The target is 4-carboxymuconolactone decarboxylase from Pseudomonadota.

Target sequence, possibly a single domain: MDRKTRSFLNLAMICALNRPHELKLHIRGAINNGLTKDEIKEVFLQAAVYCGAPAAVDSFRIANEVFAEMEK

Starting nanobody, numbered sequentially along the chain: QVQLVESGGGLVQAGGSLRLSCTASGYPISKLIMAWYRQAPGKERELVAAINIEDFPVYADSVKGRFTISRDNTKNTVSLQMDSLKPEDTAVYYCNADRPDEATGRYEPFWGQGTQVTVSS

This is the structural model for those sequences.
């Protein structure tokens, strides 16, 4: 399993487990592994269907925070 | 105990607009995570838009810039304004609410019955 595919899976699992601190670290790691912001957001949209809107919305908030931090 | 009733669906031509409404009873929407999902025949259900208790919205990429989710706490209603509609937007749209249970840390989901949106070319 390549690093990019592993990052997709880890983001989905951490989103579903509702682990915000771990999620921040793995979003940074996903960017470093070559995932785009859009690809990361698609993970959370998919998670909403199976895991519910609350986890997905919270994951979007956290991702936006990380994206802003990385742009400085 | 939370009841959700959707309205505003119908038939519209491509490029047109519709406003869906979902009225909640039995619980204040100010304390719910509200969402719109849709499902077209033969396709999986997908999230269209969601809004949390702090009014932070989320949108599917396919509707971003065209759809707007909003809530009116005085009417206990969440709305989805759908502009620049495309035939691909044809689906049954479902209102969803998730109520937090602080004792368990889980959310209890509630669903409306769905409203049909049909966009003709």
């Amino acid at each position: 399993m390549d690093r990019k595919t592993r990052s997709f899976l880890n983001l989905a699992m951490i989103c579903a487990l509702n682990r915000p601190h771990e999620l921040k670290l793995h979003i940074r790691g996903a960017i470093n592994n070559g995932l785009t912001k859009d690809e990361i957001k698609e993970v959370f949209l998919q998670a909403a269907v199976y895991c519910g809107a609350p986890a997905a919305v919270d994951s979007f908030r956290i991702a936006n925070e990380v994206f802003a931090e990385m742009e400085k | 105990q939370v009841q959700l009733v959707e309205s505003g669906g119908g038939l519209v031509q491509a490029g047109g607009s519709l406003r869906l409404s979902c009225t909640a009873s039995g619980y204040p929407i100010s304390k719910l995570i509200m969402a719109w999902y849709r499902q077209a025949p033969g396709k999986e259900r997908e999230l269209v838009a969601a809004i949390n208790i702090e009014d932070f919205p989320v949108y599917a990429d396919s509707v971003k810039g065209r759809f707007t989710i909003s809530r009116d706490n005085t009417k206990n209603t969440v709305s989805l304004q759908m502009d620049s509609l495309k035939p691909e937007d044809t689906a049954v749209y479902y209102c969803n609410a998730d109520r937090p249970d602080e004792a368990t840390g889980r959310y209890e989901p509630f669903w409306g019955q769905g409203t049909q949106v049909t966009v003709s070319s």

All structures and binding outcomes here were predicted by computer, and none was measured in an experiment.

## Variant 1

The first edits to the nanobody were Val58Leu/Thr104Ser/Tyr107His/Pro109Ala. Val58 in CDR2 lay against target Val57 and Phe60, and Tyr107 in CDR3 against target Pro54. Thr104 and Pro109 made no lasting contact.

The variant was expected to be a much weaker binder than the starting design, which remained the running best. It could not be placed reliably on the target, and no single edit could be blamed.

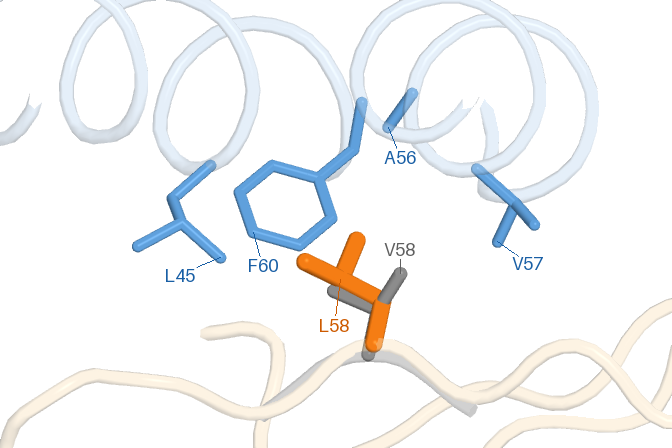
Val58Leu near target Leu45, Ala56, Val57 and Phe60, with the old side chain gray, the new one orange and the target blue. Each close-up shows one of several predicted models, with close polar atoms joined by dashes; the description keeps to bonds found in a majority of the models.

## Variant 2

Glu54Gly removed an acidic CDR2 side chain that had no persistent contact with the target.

The predicted effect was neutral, and the edit was not kept. Glycine made no contact either, suggesting that this side chain contributed little.

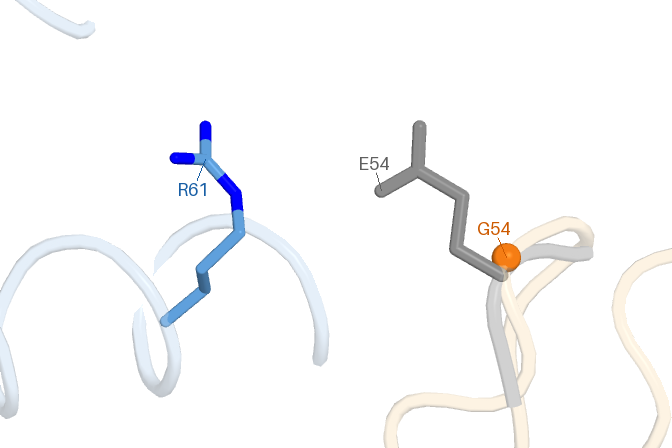
Glu54Gly near target Arg61.

## Variant 3

Tyr59Phe/Tyr107Phe removed the hydroxyls from Tyr59 in CDR2, which grazed target Leu45, and Tyr107, which rested on target Pro54.

Predicted binding was essentially unchanged, so the starting design stayed. Both phenylalanines kept the old contacts, which probably depended on the rings more than the hydroxyls.

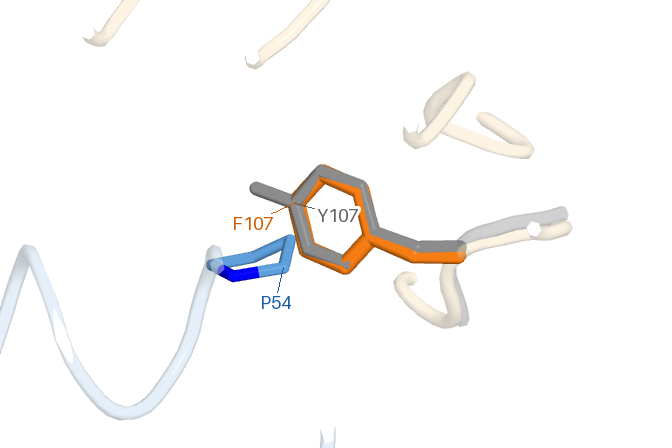
Tyr107Phe beside target Pro54.

## Variant 4

Phe56Leu/Tyr59Phe changed CDR2 Phe56, which covered target Val57, Phe60 and Arg61, along with Tyr59 at the edge of target Leu45.

The pair was predicted to diminish binding sharply and was dropped. No dependable pose emerged. Since Tyr59Phe had been tolerated in variant 3, the loss of the broad aromatic face at position 56 was the likelier cause.

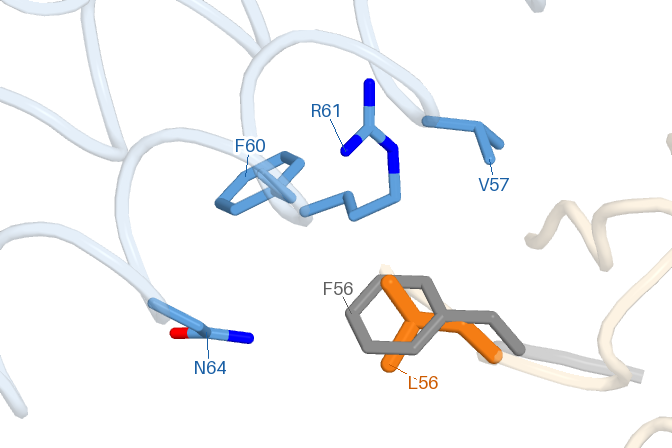
Phe56Leu beside target Val57, Phe60, Arg61 and Asn64.

## Variant 5

Asn96Met replaced a polar residue at the base of CDR3 that only brushed target Ala53.

This edit was computed to be highly unfavorable and was discarded. The pose became uncertain, leaving no contacts to explain the result. The longer methionine may have crowded the interface or disturbed the loop.

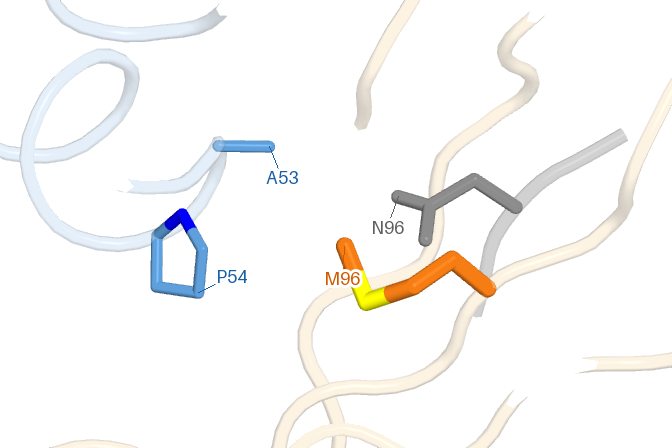
Asn96Met near target Ala53 and Pro54.

## Variant 6

Val58Ile added a carbon to the side chain lying against target Val57 and Phe60.

The edit was predicted to strengthen binding, and this variant became the running best. Ile58 kept those contacts and also reached target Ala56, although framework Glu44 lost its hydrogen bond to target Tyr50. Isoleucine probably filled the hydrophobic patch more fully while retaining valine's branching near the backbone.

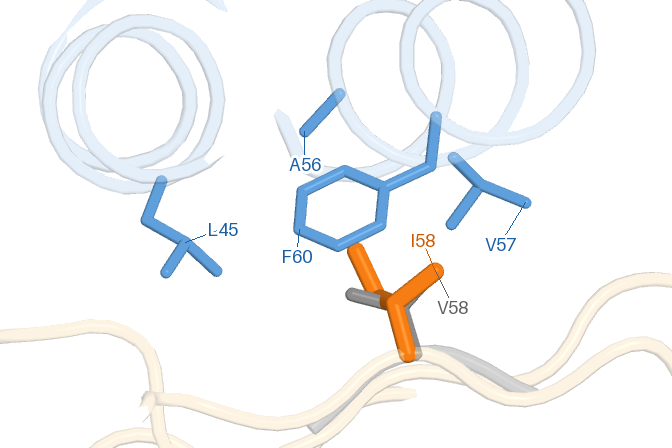
Val58Ile beside target Leu45, Ala56, Val57 and Phe60.

## Variant 7

Ile33Val/Pro100Tyr shortened CDR1 Ile33, which sat against target Ala53 and Pro54, and replaced a CDR3 proline with no regular target contact.

The predicted effect was positive, and both edits joined the running best. Val33 touched the same residues as before, and Tyr100 made no stable contact. The contacts therefore did not explain the gain or show which edit produced it.

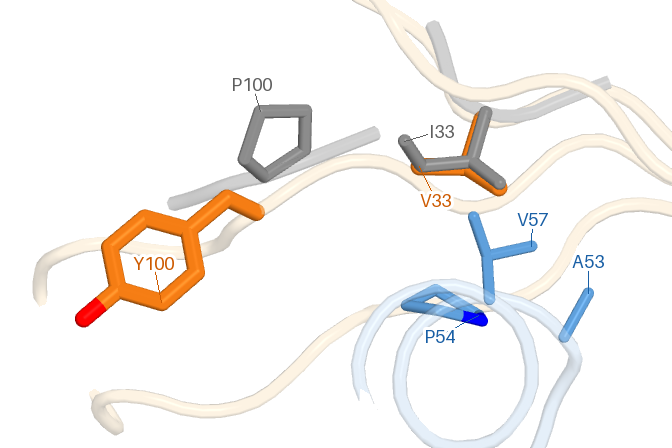
Ile33Val/Pro100Tyr, shown with target Ala53, Pro54 and Val57.

## Variant 8

Ile58Trp put a large aromatic ring where isoleucine met target Ala56, Val57 and Phe60.

This variant was expected to be a weaker binder than the running best, and Ile58 stayed. Trp58 touched Val57 and Phe60 but not Ala56. Binder Val33 lost target Ala53, binder Asn52 lost target Val57, and framework Arg45 lost a hydrogen bond to the backbone of target Val49. Binder Leu47 gained contact with target Ala53, and binder Asp61 formed a salt bridge with target Lys41. Such scattered changes suggested that the bulky ring had shifted the nanobody.

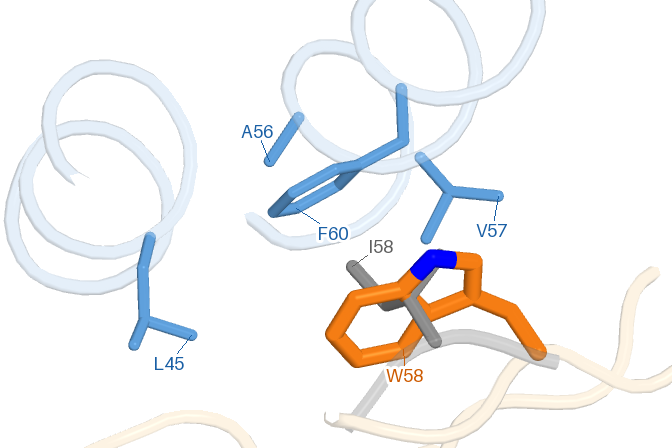
Ile58Trp beside target Leu45, Ala56, Val57 and Phe60.

## Variant 9

Ala103Glu placed a charge at a CDR3 position with no sustained target contact.

The edit was computed to be neutral and was left out. Glu103 found no partner on the target and probably faced solvent.

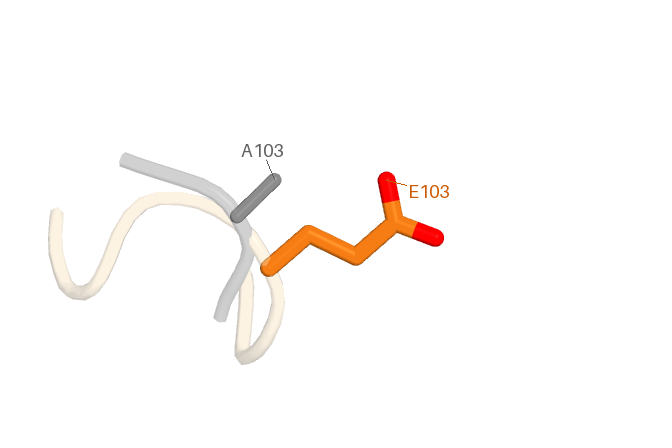
Ala103Glu, with no target residue close enough to be drawn.

## Variant 10

Asn52Asp gave a negative charge to a CDR2 residue resting on target Val57.

Predicted binding held about level, and the running best stood. Asp52 kept the Val57 contact, and both it and binder Glu54 formed salt bridges with target Arg61. However, Asp52 also lay near target Asp58, whose repulsion may have offset the attraction.

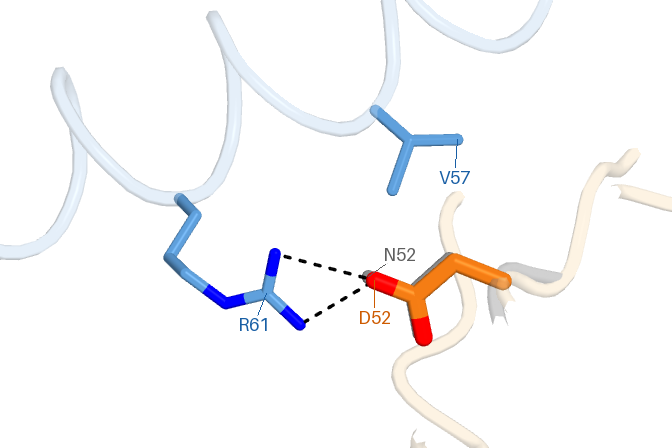
Asn52Asp beside target Val57 and Arg61.

## Variant 11

Ala50Gly/Ile58Glu changed CDR2 Ala50, in light contact with target Ala53 and Val57, and Ile58, on target Ala56, Val57 and Phe60.

The edits were predicted to weaken binding greatly, and neither was kept. Gly50 only skimmed Val57. Glu58 touched target Val57, Phe60 and Arg61 and hydrogen-bonded to Asn64, but left Ala56. Binder Tyr37 gained target Ala53, while binder Phe56 lost target Val57 and the Arg45 bond to target Val49 disappeared. A charge on the hydrophobic patch was probably costly, though the glycine may also have loosened the packing.

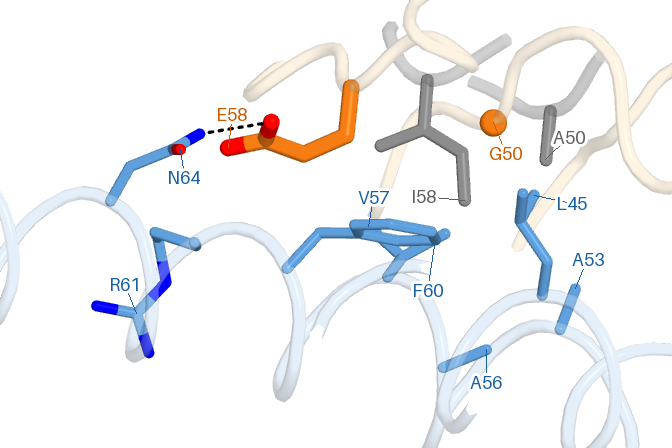
Ala50Gly/Ile58Glu beside target Ala53, Ala56, Val57, Phe60 and Asn64.

## Variant 12

The next edits were Ile29Val/Asn52Asp/Ile53Pro/Arg99Lys. Asn52 lay on target Val57, whereas Ile29 in CDR1, Ile53 in CDR2 and Arg99 in CDR3 had no consistent target contact.

The set was predicted to boost binding, and all of it entered the running best. Asp52 kept Val57 and formed a salt bridge with target Arg61, this time without target Asp58 close by. The other new residues stayed out of steady contact. Because Asn52Asp alone had been neutral, its companions presumably mattered, perhaps with Pro53 shaping the loop to position the aspartate.

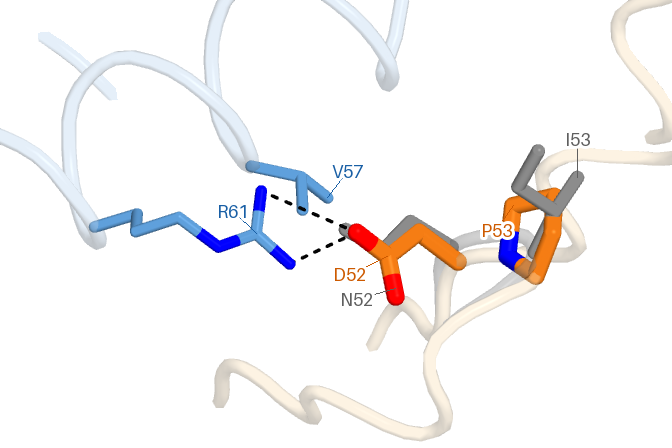
Asn52Asp/Ile53Pro near target Val57 and Arg61.

## Variant 13

Glu54Leu/Asn96Asp/Asp98Arg/Tyr107Gly altered CDR2 and CDR3. Glu54 grazed target Arg61 and Asn96 grazed target Ala53, while Asp98 and Tyr107 both pressed against target Pro54.

The predicted effect was strongly negative, and the running best was retained. No reliable pose was found. Removing the ring at 107 while enlarging residue 98 may have disrupted the fit around Pro54, but the other edits could also have contributed.

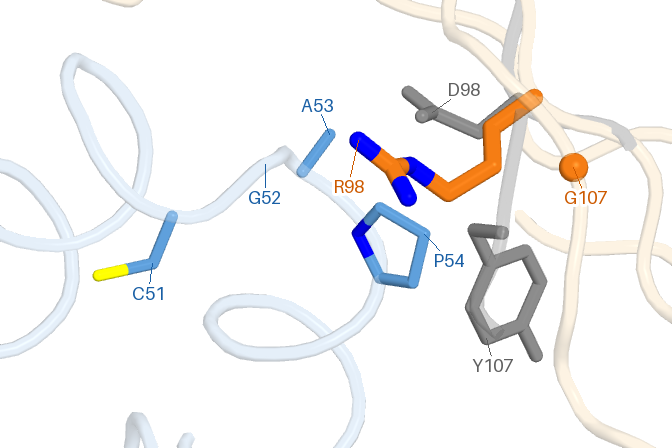
Asp98Arg/Tyr107Gly laid onto the earlier design's pose, near target Cys51, Gly52, Ala53 and Pro54.

## Variant 14

Val33Ile/Phe56Met/Tyr59Asp/Tyr107Asp restored isoleucine at 33 and replaced several aromatic residues. Val33 touched target Ala53 and Pro54, Phe56 covered target Val57, Phe60 and Arg61, Tyr59 brushed target Leu45 and Phe60, and Tyr107 met target Pro54.

A far weaker binder was expected, and the edits were set aside. Met56 lost Phe60, while the other edited positions kept their partners. Binder Ile58 lost target Ala56, and the Arg45 bond to target Val49 broke. Binder Glu44 regained its bond to target Tyr50, and binder Ala60 reached target Leu45. Exchanging rings for a flexible chain and charged groups probably reduced hydrophobic packing, though no edit was isolated.

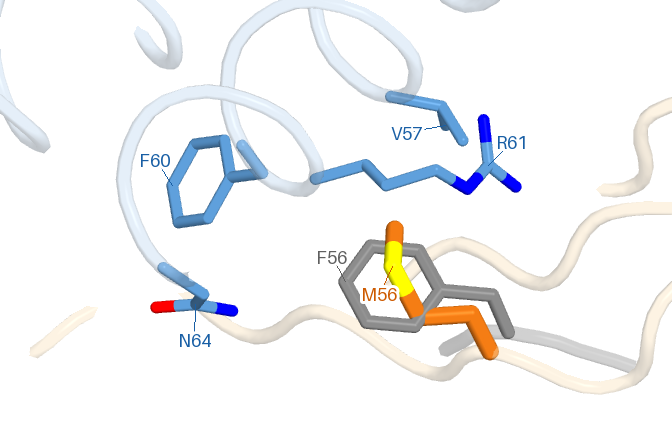
Phe56Met beside target Val57, Phe60, Arg61 and Asn64.

## Variant 15

In Asp52Asn/Pro53Met/Phe56Tyr/Asp98Ala, the outgoing Asp52 touched target Val57 and paired with Arg61, and Pro53 had no steady partner. Phe56 lay across target Val57, Phe60 and Arg61, and Asp98 met target Pro54.

The combination was computed to be unfavorable and was not adopted. Asn52 lost the salt bridge, Met53 made no contact, and Ala98 still touched Pro54. Tyr56 kept Arg61 and hydrogen-bonded to target Asn64, but left Val57 and Phe60. Binder Tyr37 and Arg45 lost their bonds to the backbone of target Ala53 and Val49, respectively, and binder Lys64 approached the like-charged target Lys41. The new hydrogen bond apparently could not repay these losses.

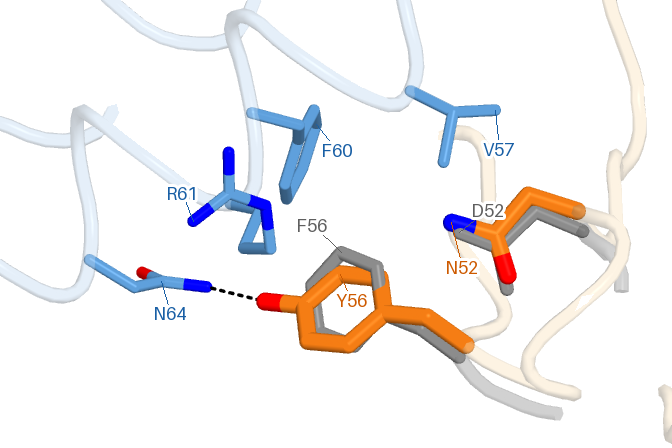
Asp52Asn/Phe56Tyr beside target Val57, Phe60, Arg61 and Asn64.

## Variant 16

Asp52Asn/Tyr107His neutralized the aspartate that touched target Val57 and paired with Arg61, and put a smaller, more polar ring against target Pro54.

These edits were predicted to diminish binding, so the running best stayed. Both positions kept their packing partners, but the salt bridge and the Arg45 bond to target Val49 were lost. The charge may have mattered more in this version of CDR2 than in variant 10, or histidine may have suited the proline less well.

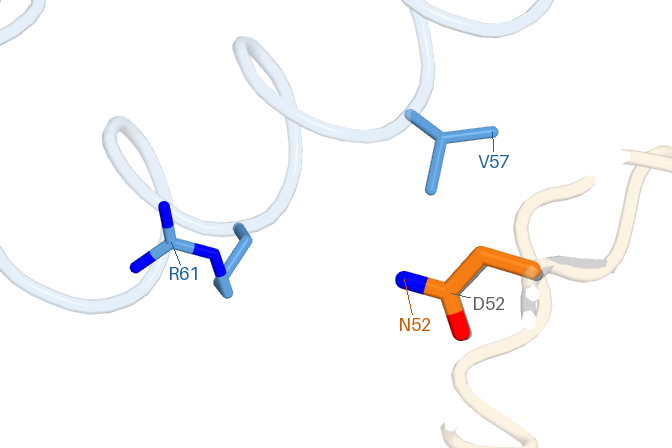
Asp52Asn beside target Val57 and Arg61.

## Variant 17

Ala50Val/Asp52Ser enlarged Ala50, which lightly touched target Ala53 and Val57, and replaced Asp52, which rested on Val57 and paired with target Arg61.

The pair was predicted to weaken binding severely and was not carried forward. Val50 packed more closely on Ala53 and Val57, and Ser52 kept Val57 without the salt bridge. Binder Phe56 lost target Phe60, and binder Ile58 lost target Ala56. Valine may have wedged CDR2 away from the helix, adding to any cost of the lost charge.

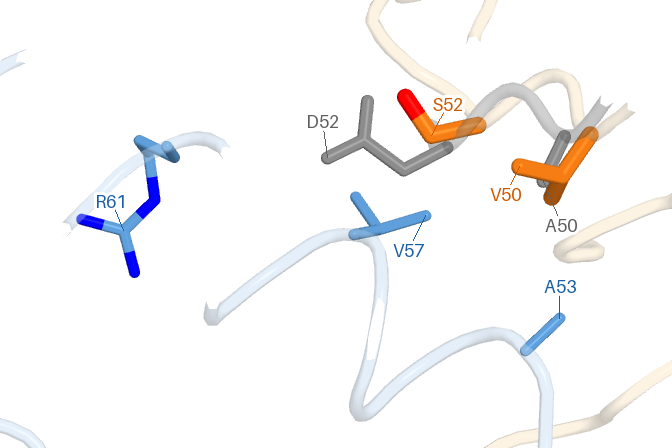
Ala50Val/Asp52Ser beside target Ala53, Val57 and Arg61.

## The best design and what the target favors

Variant 12 was the best overall, carrying Ile29Val/Ile33Val/Asn52Asp/Ile53Pro/Val58Ile/Arg99Lys/Pro100Tyr. It was expected to be a much stronger binder than the starting design, and its interface was predicted with confidence.

Final sequence: QVQLVESGGGLVQAGGSLRLSCTASGYPVSKLVMAWYRQAPGKERELVAAIDPEDFPIYADSVKGRFTISRDNTKNTVSLQMDSLKPEDTAVYYCNADKYDEATGRYEPFWGQGTQVTVSS

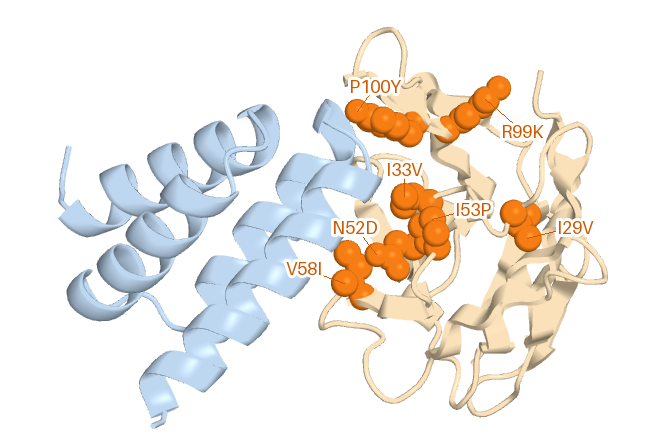
The final complex, with the target pale blue, the binder pale orange and the side chains that differ from the start as orange spheres.

The predictions favored close hydrophobic packing on the target helix running from Ala53 to Arg61. Binder position 58 did best with the medium-sized, branched isoleucine against target Ala56, Val57 and Phe60. Position 56 favored phenylalanine across target Val57, Phe60 and Arg61. Binder Asp52 supplied an acidic partner for that arginine, although a gain appeared only alongside other edits.

Target Pro54 was met by binder Val33, Asp98 and a ring at 107, where phenylalanine had served about as well as tyrosine. The framework also carried part of the interface. Binder Tyr37 hydrogen-bonded to the backbone of target Ala48 and Ala53 and packed against Ala48 and Val49, Leu47 lay on target Ala48, and Arg45 bonded to the backbone of target Val49. Binder Asp61 remained near the like-charged target Asp38 and Glu42, and was never edited.

The predictions argued against tryptophan at binder position 58 and methionine at 96. Less certainly, because these edits came in groups, they disfavored a charge at 58, replacing Phe56 or Ala50, removing the charge from Asp52 in the final loop, and small or more polar residues at 107. New salt bridges or hydrogen bonds did not improve predicted binding when they came at the expense of packing on the helix.